The starting design is a 63-residue minibinder that lays two helices against a helical face of hemerythrin from Colwelliaceae.

Target sequence: MSLIEWDHAKLSVGIESIDREHQVIVEFINDIAKNINKNAPADYLEMLFDRLISYTQYHFASEEAYFKHLSMQDVLLHRLQHKHFIEQLYAYKMDVHHNVTTVLLDNLLDWFVSHIQSEDRKLIQAINK

Starting design: NIPFLKELIKELKQVIRLAKRLIREGKDVERNRQNLKDARSFLRFTKREYRRAKREEERRERQ

Predicted starting complex, target first:
Amino acid sequence: MSLIEWDHAKLSVGIESIDREHQVIVEFINDIAKNINKNAPADYLEMLFDRLISYTQYHFASEEAYFKHLSMQDVLLHRLQHKHFIEQLYAYKMDVHHNVTTVLLDNLLDWFVSHIQSEDRKLIQAINK
Amino acid sequence: NIPFLKELIKELKQVIRLAKRLIREGKDVERNRQNLKDARSFLRFTKREYRRAKREEERRERQ
Repeated sequence: MSLIEWDHAKLSVGIESIDREHQVIVEFINDIAKNINKNAPADYLEMLFDRLISYTQYHFASEEAYFKHLSMQDVLLHRLQHKHFIEQLYAYKMDVHHNVTTVLLDNLLDWFVSHIQSEDRKLIQAINK
Repeated sequence: NIPFLKELIKELKQVIRLAKRLIREGKDVERNRQNLKDARSFLRFTKREYRRAKREEERRERQ
């Protein structure tokens, strides 16, 4: 079972490359959830988290470069949300042997979706105006 | 985790102060009202994470 399927109408921010990167992140999170449900070994789950973290760092750098011409006051909250998300991924990876569940991943995915729908869209609209 | 959350709380308070100042100065008021609202929400969430992490640390230290 996937925690969420990509819904372009609800999740698109209007930039094809960014939308594709968001979809990849959603697919990574869903894949980790599936492997938790299959009782995959902890070292395999750690590898999946490492791949998610690496891709997410790439994606956040791509977004921050896209917004580089906006003023600092407009992008500070966006960068802090990115830092928080990366830290949560590391925390989940470190705890994969004991406490990571699909419920926690669902909460992480809900946060990521909310970030797309609020902050990413807000900043992209600011560029287009 | 706990040191990261403490630093994040400090940074969010700085974002809030900036948004309030810019609103007072009449600079990009609607955008900064939204920034203020969003930063306050994130601060509340982060404070809950911090308190939860502190309670868990204290529980382990007592065992």

The structures and binding effects described here may be plausible, but all are computed rather than measured.

On the binder's first helix, F4, L8, L12 and V15 cover a strip of the target running from E87 past H84 and L80 to L76, while E11 forms a salt bridge with target K83. On the second helix, F42 and F45 rest against target H84, and R31 and D38 pair with target D74 and K122. Every substitution is in the binder, and residues numbered above 63 belong to the target. Each mutant is made from, and compared with, the best design so far.

The first mutant, L12M+L22D, replaces leucines that touch target L80 and Q73, respectively. It ranks lower, and no reliable binding position emerges. A flexible methionine may fit less snugly, or aspartate may be a poor substitute for a nonpolar contact, but the two effects cannot be separated.

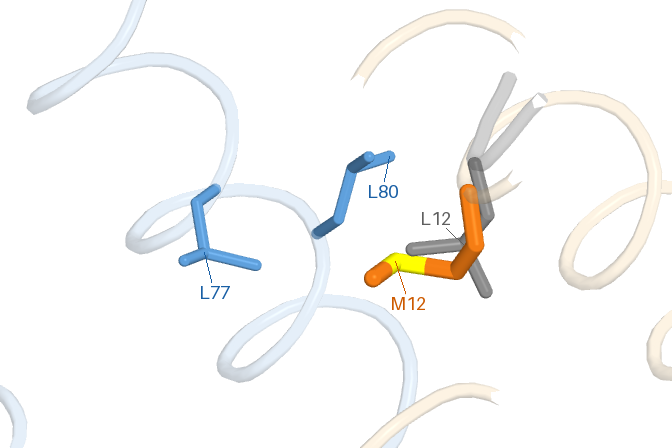
L12M near target L77 and L80, with the old side chain gray, the new one orange and target residues blue. Each close-up shows one of several predicted models, with close polar atoms joined by dashes; only those that persist from model to model count as bonds in the text.

D28L+D38E changes a loop aspartate that grazes target Q73 and a helical one that pairs with K122 while lying near the like-charged E119. Predicted affinity is lower. The new contacts are uncertain, so the cause remains open.

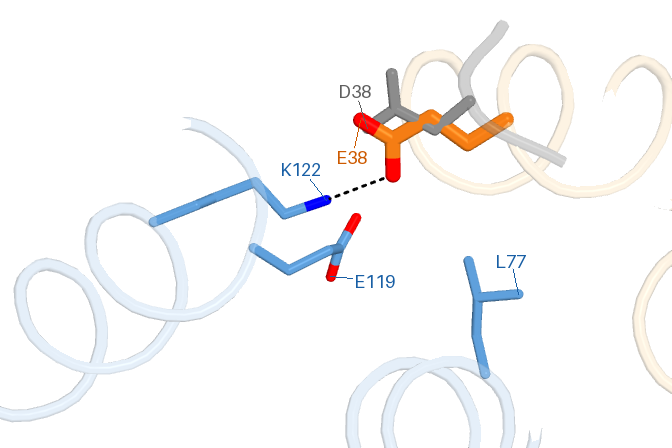
D38E beside target L77, E119 and K122.

R31E reverses the charge of the arginine paired with target D74. This mutant is a poorer predicted binder, with no well-defined placement. The likely reason is that an attraction gives way to repulsion between two carboxylates.

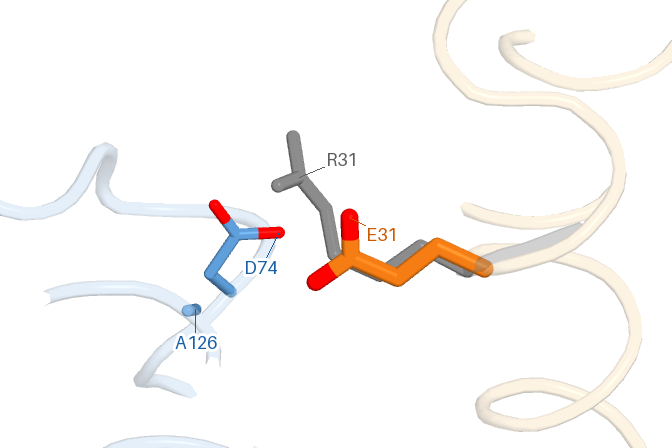
R31E with target D74 and A126.

D28E lengthens by one carbon the loop residue that skims target Q73. Predicted affinity is essentially unchanged, and the starting design is retained. E28 does form a hydrogen bond to Q73, but such a bond from a loop may gain little over bonding to water.

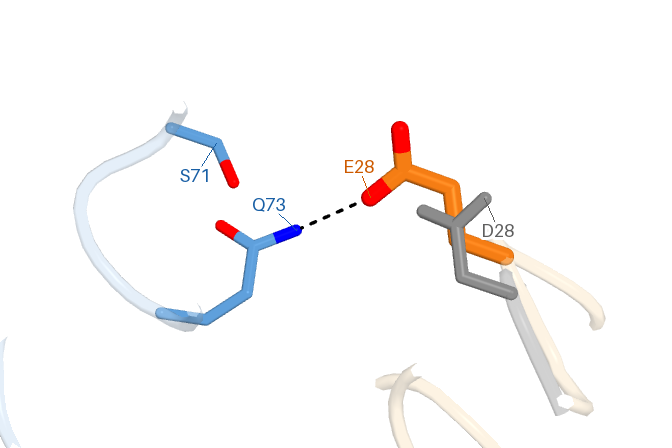
D28E near target S71 and Q73.

F42Y adds a hydroxyl to the ring lying against target L80, Q81 and H84. Predicted affinity is far higher, and this becomes the best design so far. Y42 contacts target L77, Q81 and W111 and hydrogen-bonds to H84 and W111. Elsewhere, binder D28 gains a hydrogen bond to Q73, and N35 bonds to D74 and the Q73 backbone, although E49 loses its packing against H84. Tyrosine probably suits this site because it keeps the aromatic surface while offering a partner to the target's ring nitrogens.

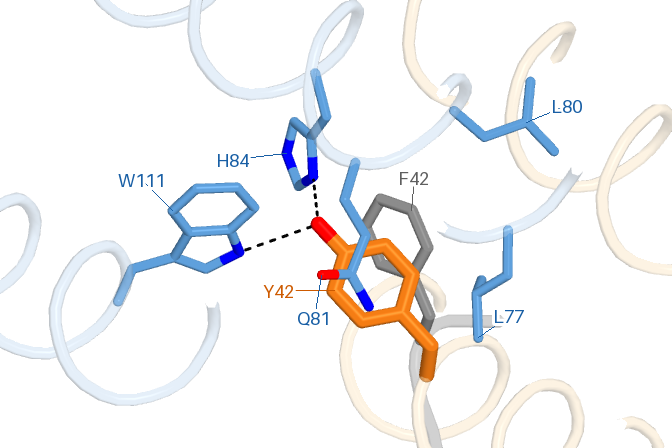
F42Y among target L77, L80, Q81, H84 and W111.

Y42F+E49A removes that hydroxyl together with a glutamate that hydrogen-bonds to target H84 and Q88. The pair is predicted to destabilize the complex greatly, and the binder's position becomes uncertain. Undoing F42Y could explain much of the loss, so the cost of E49A is unknown.

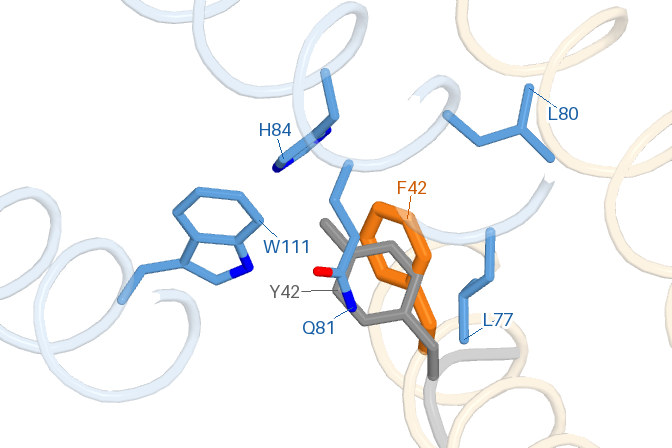
Y42F with target L77, L80, Q81, H84 and W111.

In L8Q+N32L, the outgoing leucine sits against target L80 and H84, while the asparagine only brushes Q73. The mutant ranks far lower and yields no dependable contacts. Putting a polar amide against a target leucine is a plausible cause, though N32L may contribute.

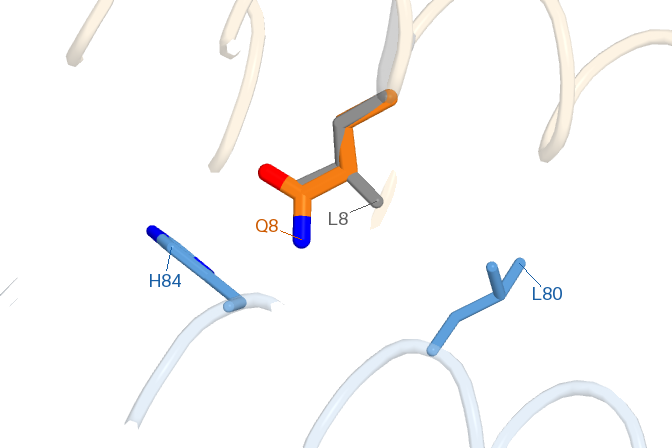
L8Q beside target L80 and H84.

F4Y+N35D alters the ring resting on target K83, H84 and E87 and the amide bonded to D74 and the Q73 backbone. These substitutions are expected to reduce affinity sharply. The geometry is unresolved, but aspartate lacks asparagine's hydrogen-bond donor and would bring negative charge close to D74. The hydroxyl at position 4 could also carry a cost.

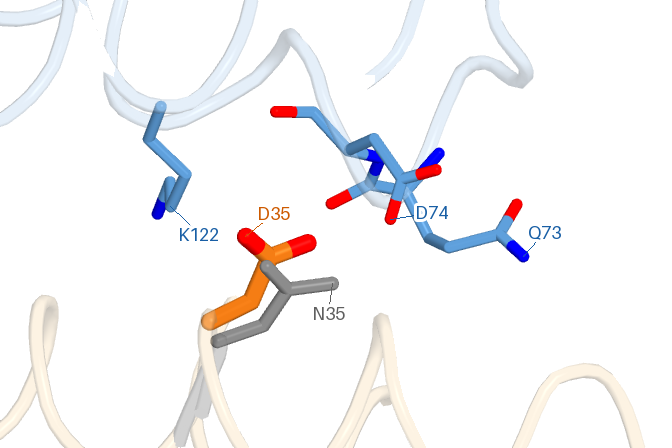
N35D near target Q73, D74 and K122.

F4N+D38S exchanges the same ring for a small amide and removes the charge between target E119 and K122. The result is a much poorer predicted binder with no clear docking arrangement. Lost aromatic packing is a reasonable suspect, although this mutant does not isolate it.

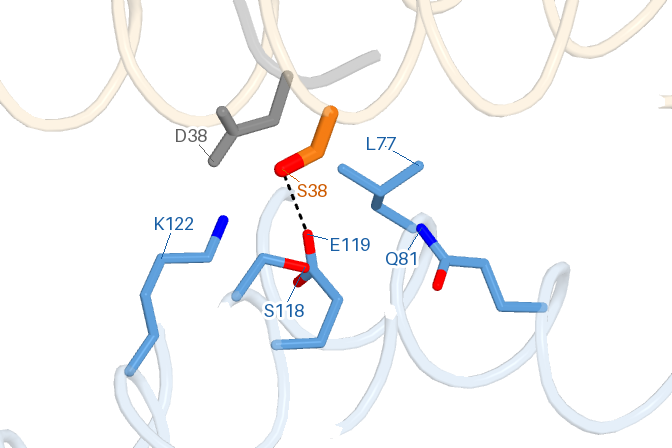
D38S with target L77, Q81, S118, E119 and K122.

F4T changes only the phenylalanine on target K83, H84 and E87. Predicted affinity is far lower. Threonine keeps just the E87 contact, and hydrogen bonds disappear from binder N1 to E87 and from binder Y42 and E49 to H84. The large ring therefore seems both to supply packing and to hold other residues in register.

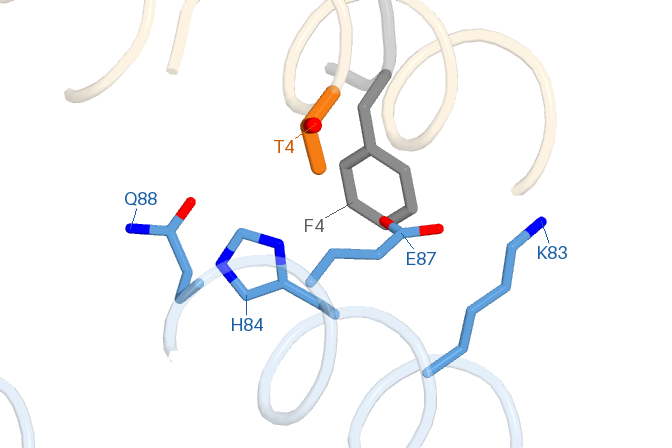
F4T beside target K83, H84, E87 and Q88.

L8F, still on the F42Y background, puts an aromatic ring in place of the leucine touching target L80 and H84. It ranks higher and is carried forward. The binder shifts, so that F8 lies against target K83 and E87, F4 reaches I86 and Y90, and N1 also meets Y90. In exchange, F4 leaves H84, E11 leaves L80, and N1 loses its hydrogen bond to E87. The benefit may come from this broader reseating as much as from the new ring itself.

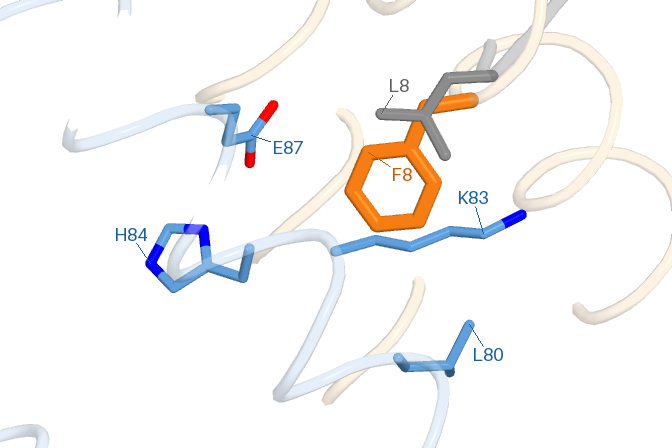
L8F with target L80, K83, H84 and E87.

F4Y+E11Q modifies the ring now contacting target K83, I86, E87 and Y90, and neutralizes a glutamate that forms salt bridges with R79 and K83. This is predicted to destabilize the complex severely, leaving no trustworthy view of the interface. Lost charge pairing, a poorly accommodated hydroxyl, or both could be responsible.

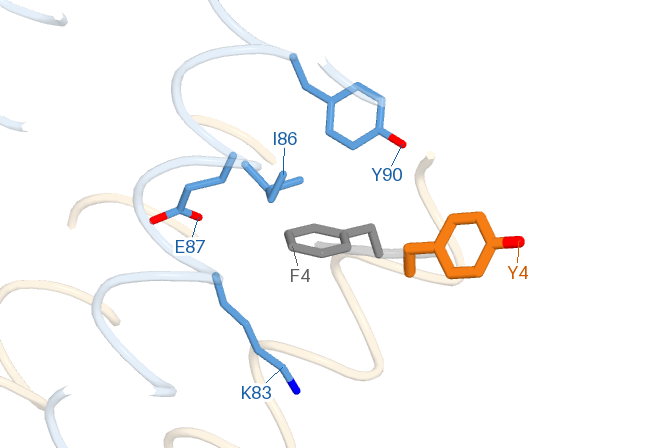
F4Y among target K83, I86, E87 and Y90.

F45W enlarges the ring that rests on target H84, E87 and Q88. The mutant ranks far lower and cannot be placed with confidence. The bulkier indole may not fit the space that phenylalanine occupies.

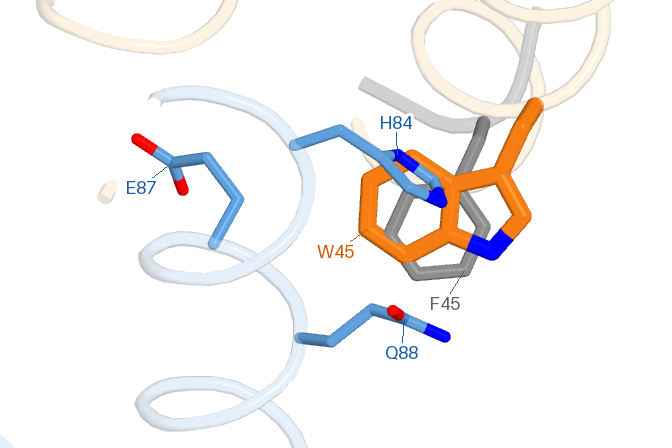
F45W beside target H84, E87 and Q88.

N32Q+D38T lengthens the amide that just reaches target Q73 and replaces an aspartate now lying against L77. The pair is expected to enhance affinity, and both substitutions join F42Y and L8F. Q32 hydrogen-bonds to Q73 and T38 keeps the L77 contact, while binder N35 gains a bond to Q73 and Y42 gains packing against Q81. Glutamine's reach may help, as may an uncharged, methyl-bearing side chain next to leucine, but neither can take sole credit.

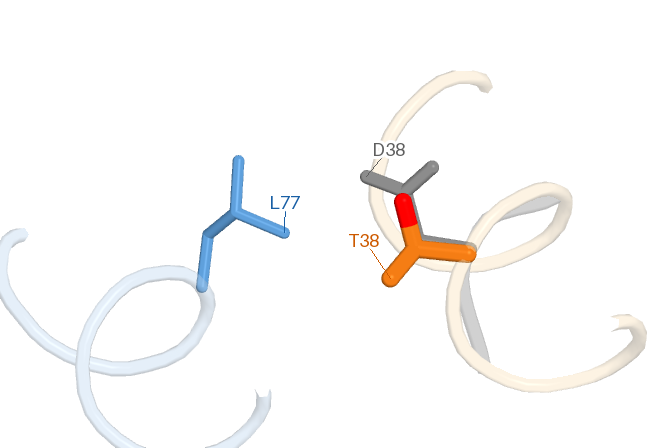
D38T next to target L77.

R31H+F45W replaces the arginine that touches target Q73 and pairs with D74, along with the ring on H84, E87 and Q88. Predicted affinity is much lower, and the binding mode is unclear. F45W was already costly alone, and histidine, being shorter than arginine and mostly neutral, probably gives up the salt bridge too.

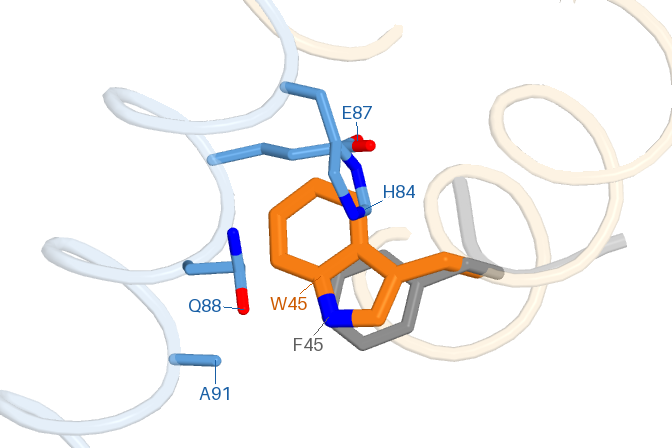
F45W with target H84, E87, Q88 and A91.

F8M+E11I changes both the ring against target K83 and E87 and the glutamate paired with K83. This mutant is a far poorer predicted binder. Its contacts cannot be assigned, but isoleucine cannot form a salt bridge, and methionine may replace the flat ring badly.

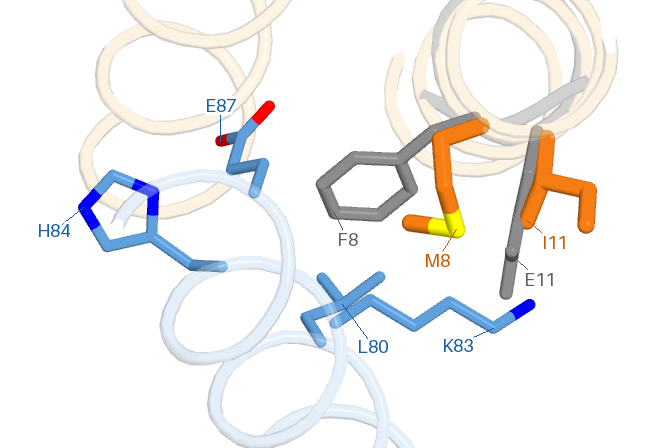
F8M+E11I near target L80, K83, H84 and E87.

E11Q alone keeps the approximate shape of the glutamate paired with target K83 while removing its charge. It ranks far lower, with no settled position on the target. The charge itself thus appears important, and its loss could account for the F4Y+E11Q result without any penalty from tyrosine.

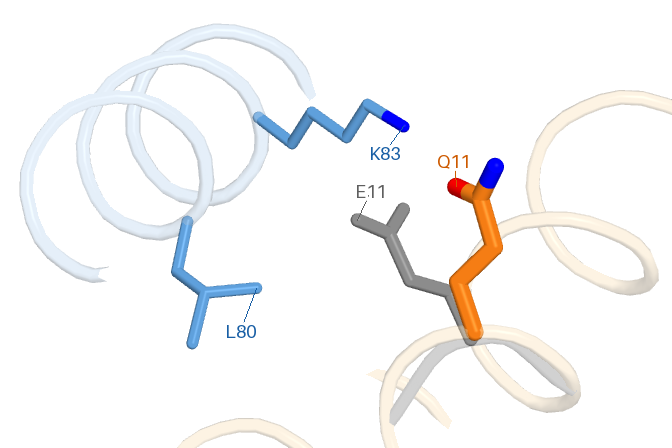
E11Q beside target L80 and K83.

The best design overall is L8F+N32Q+D38T+F42Y, which has a confidently modelled interface and is a far better predicted binder than the starting design.

Final design: NIPFLKEFIKELKQVIRLAKRLIREGKDVERQRQNLKTARSYLRFTKREYRRAKREEERRERQ

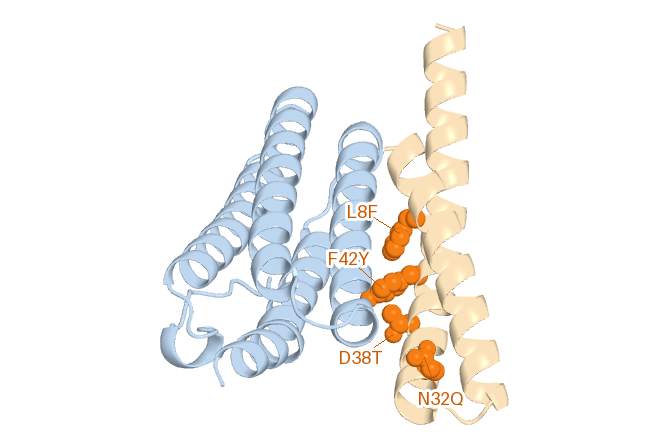
The whole final complex, with the target pale blue, the binder pale orange and side chains that differ from the start as orange spheres.

On the binder's first helix, the predictions favor phenylalanines at positions 4 and 8 against the target surface around K83 and E87, and a negative charge at 11 to pair with K83. Nonpolar L12 and V15 cover target L80 and L76, though neither is varied alone.

On the second helix, the clearest preference is tyrosine at 42. It packs against target L80, Q81 and H84 in the final model, where its earlier hydrogen bonds are no longer seen, so they may not be the whole explanation. The predictions also favor phenylalanine at 45, arginine at 31 opposite target D74, and, as a pair, glutamine at 32 by Q73 and threonine at 38 by L77. Binder N35, T46 and R52 add polar contacts with target Q73, E87 and D95, respectively, whose individual worth is untested.

The changes to avoid, by these predictions, are a small polar residue at 4, loss of the charge at 11, an acid at 31 and tryptophan at 45. Paired substitutions also argue, less firmly, against a polar residue at 8 and an acid at 35.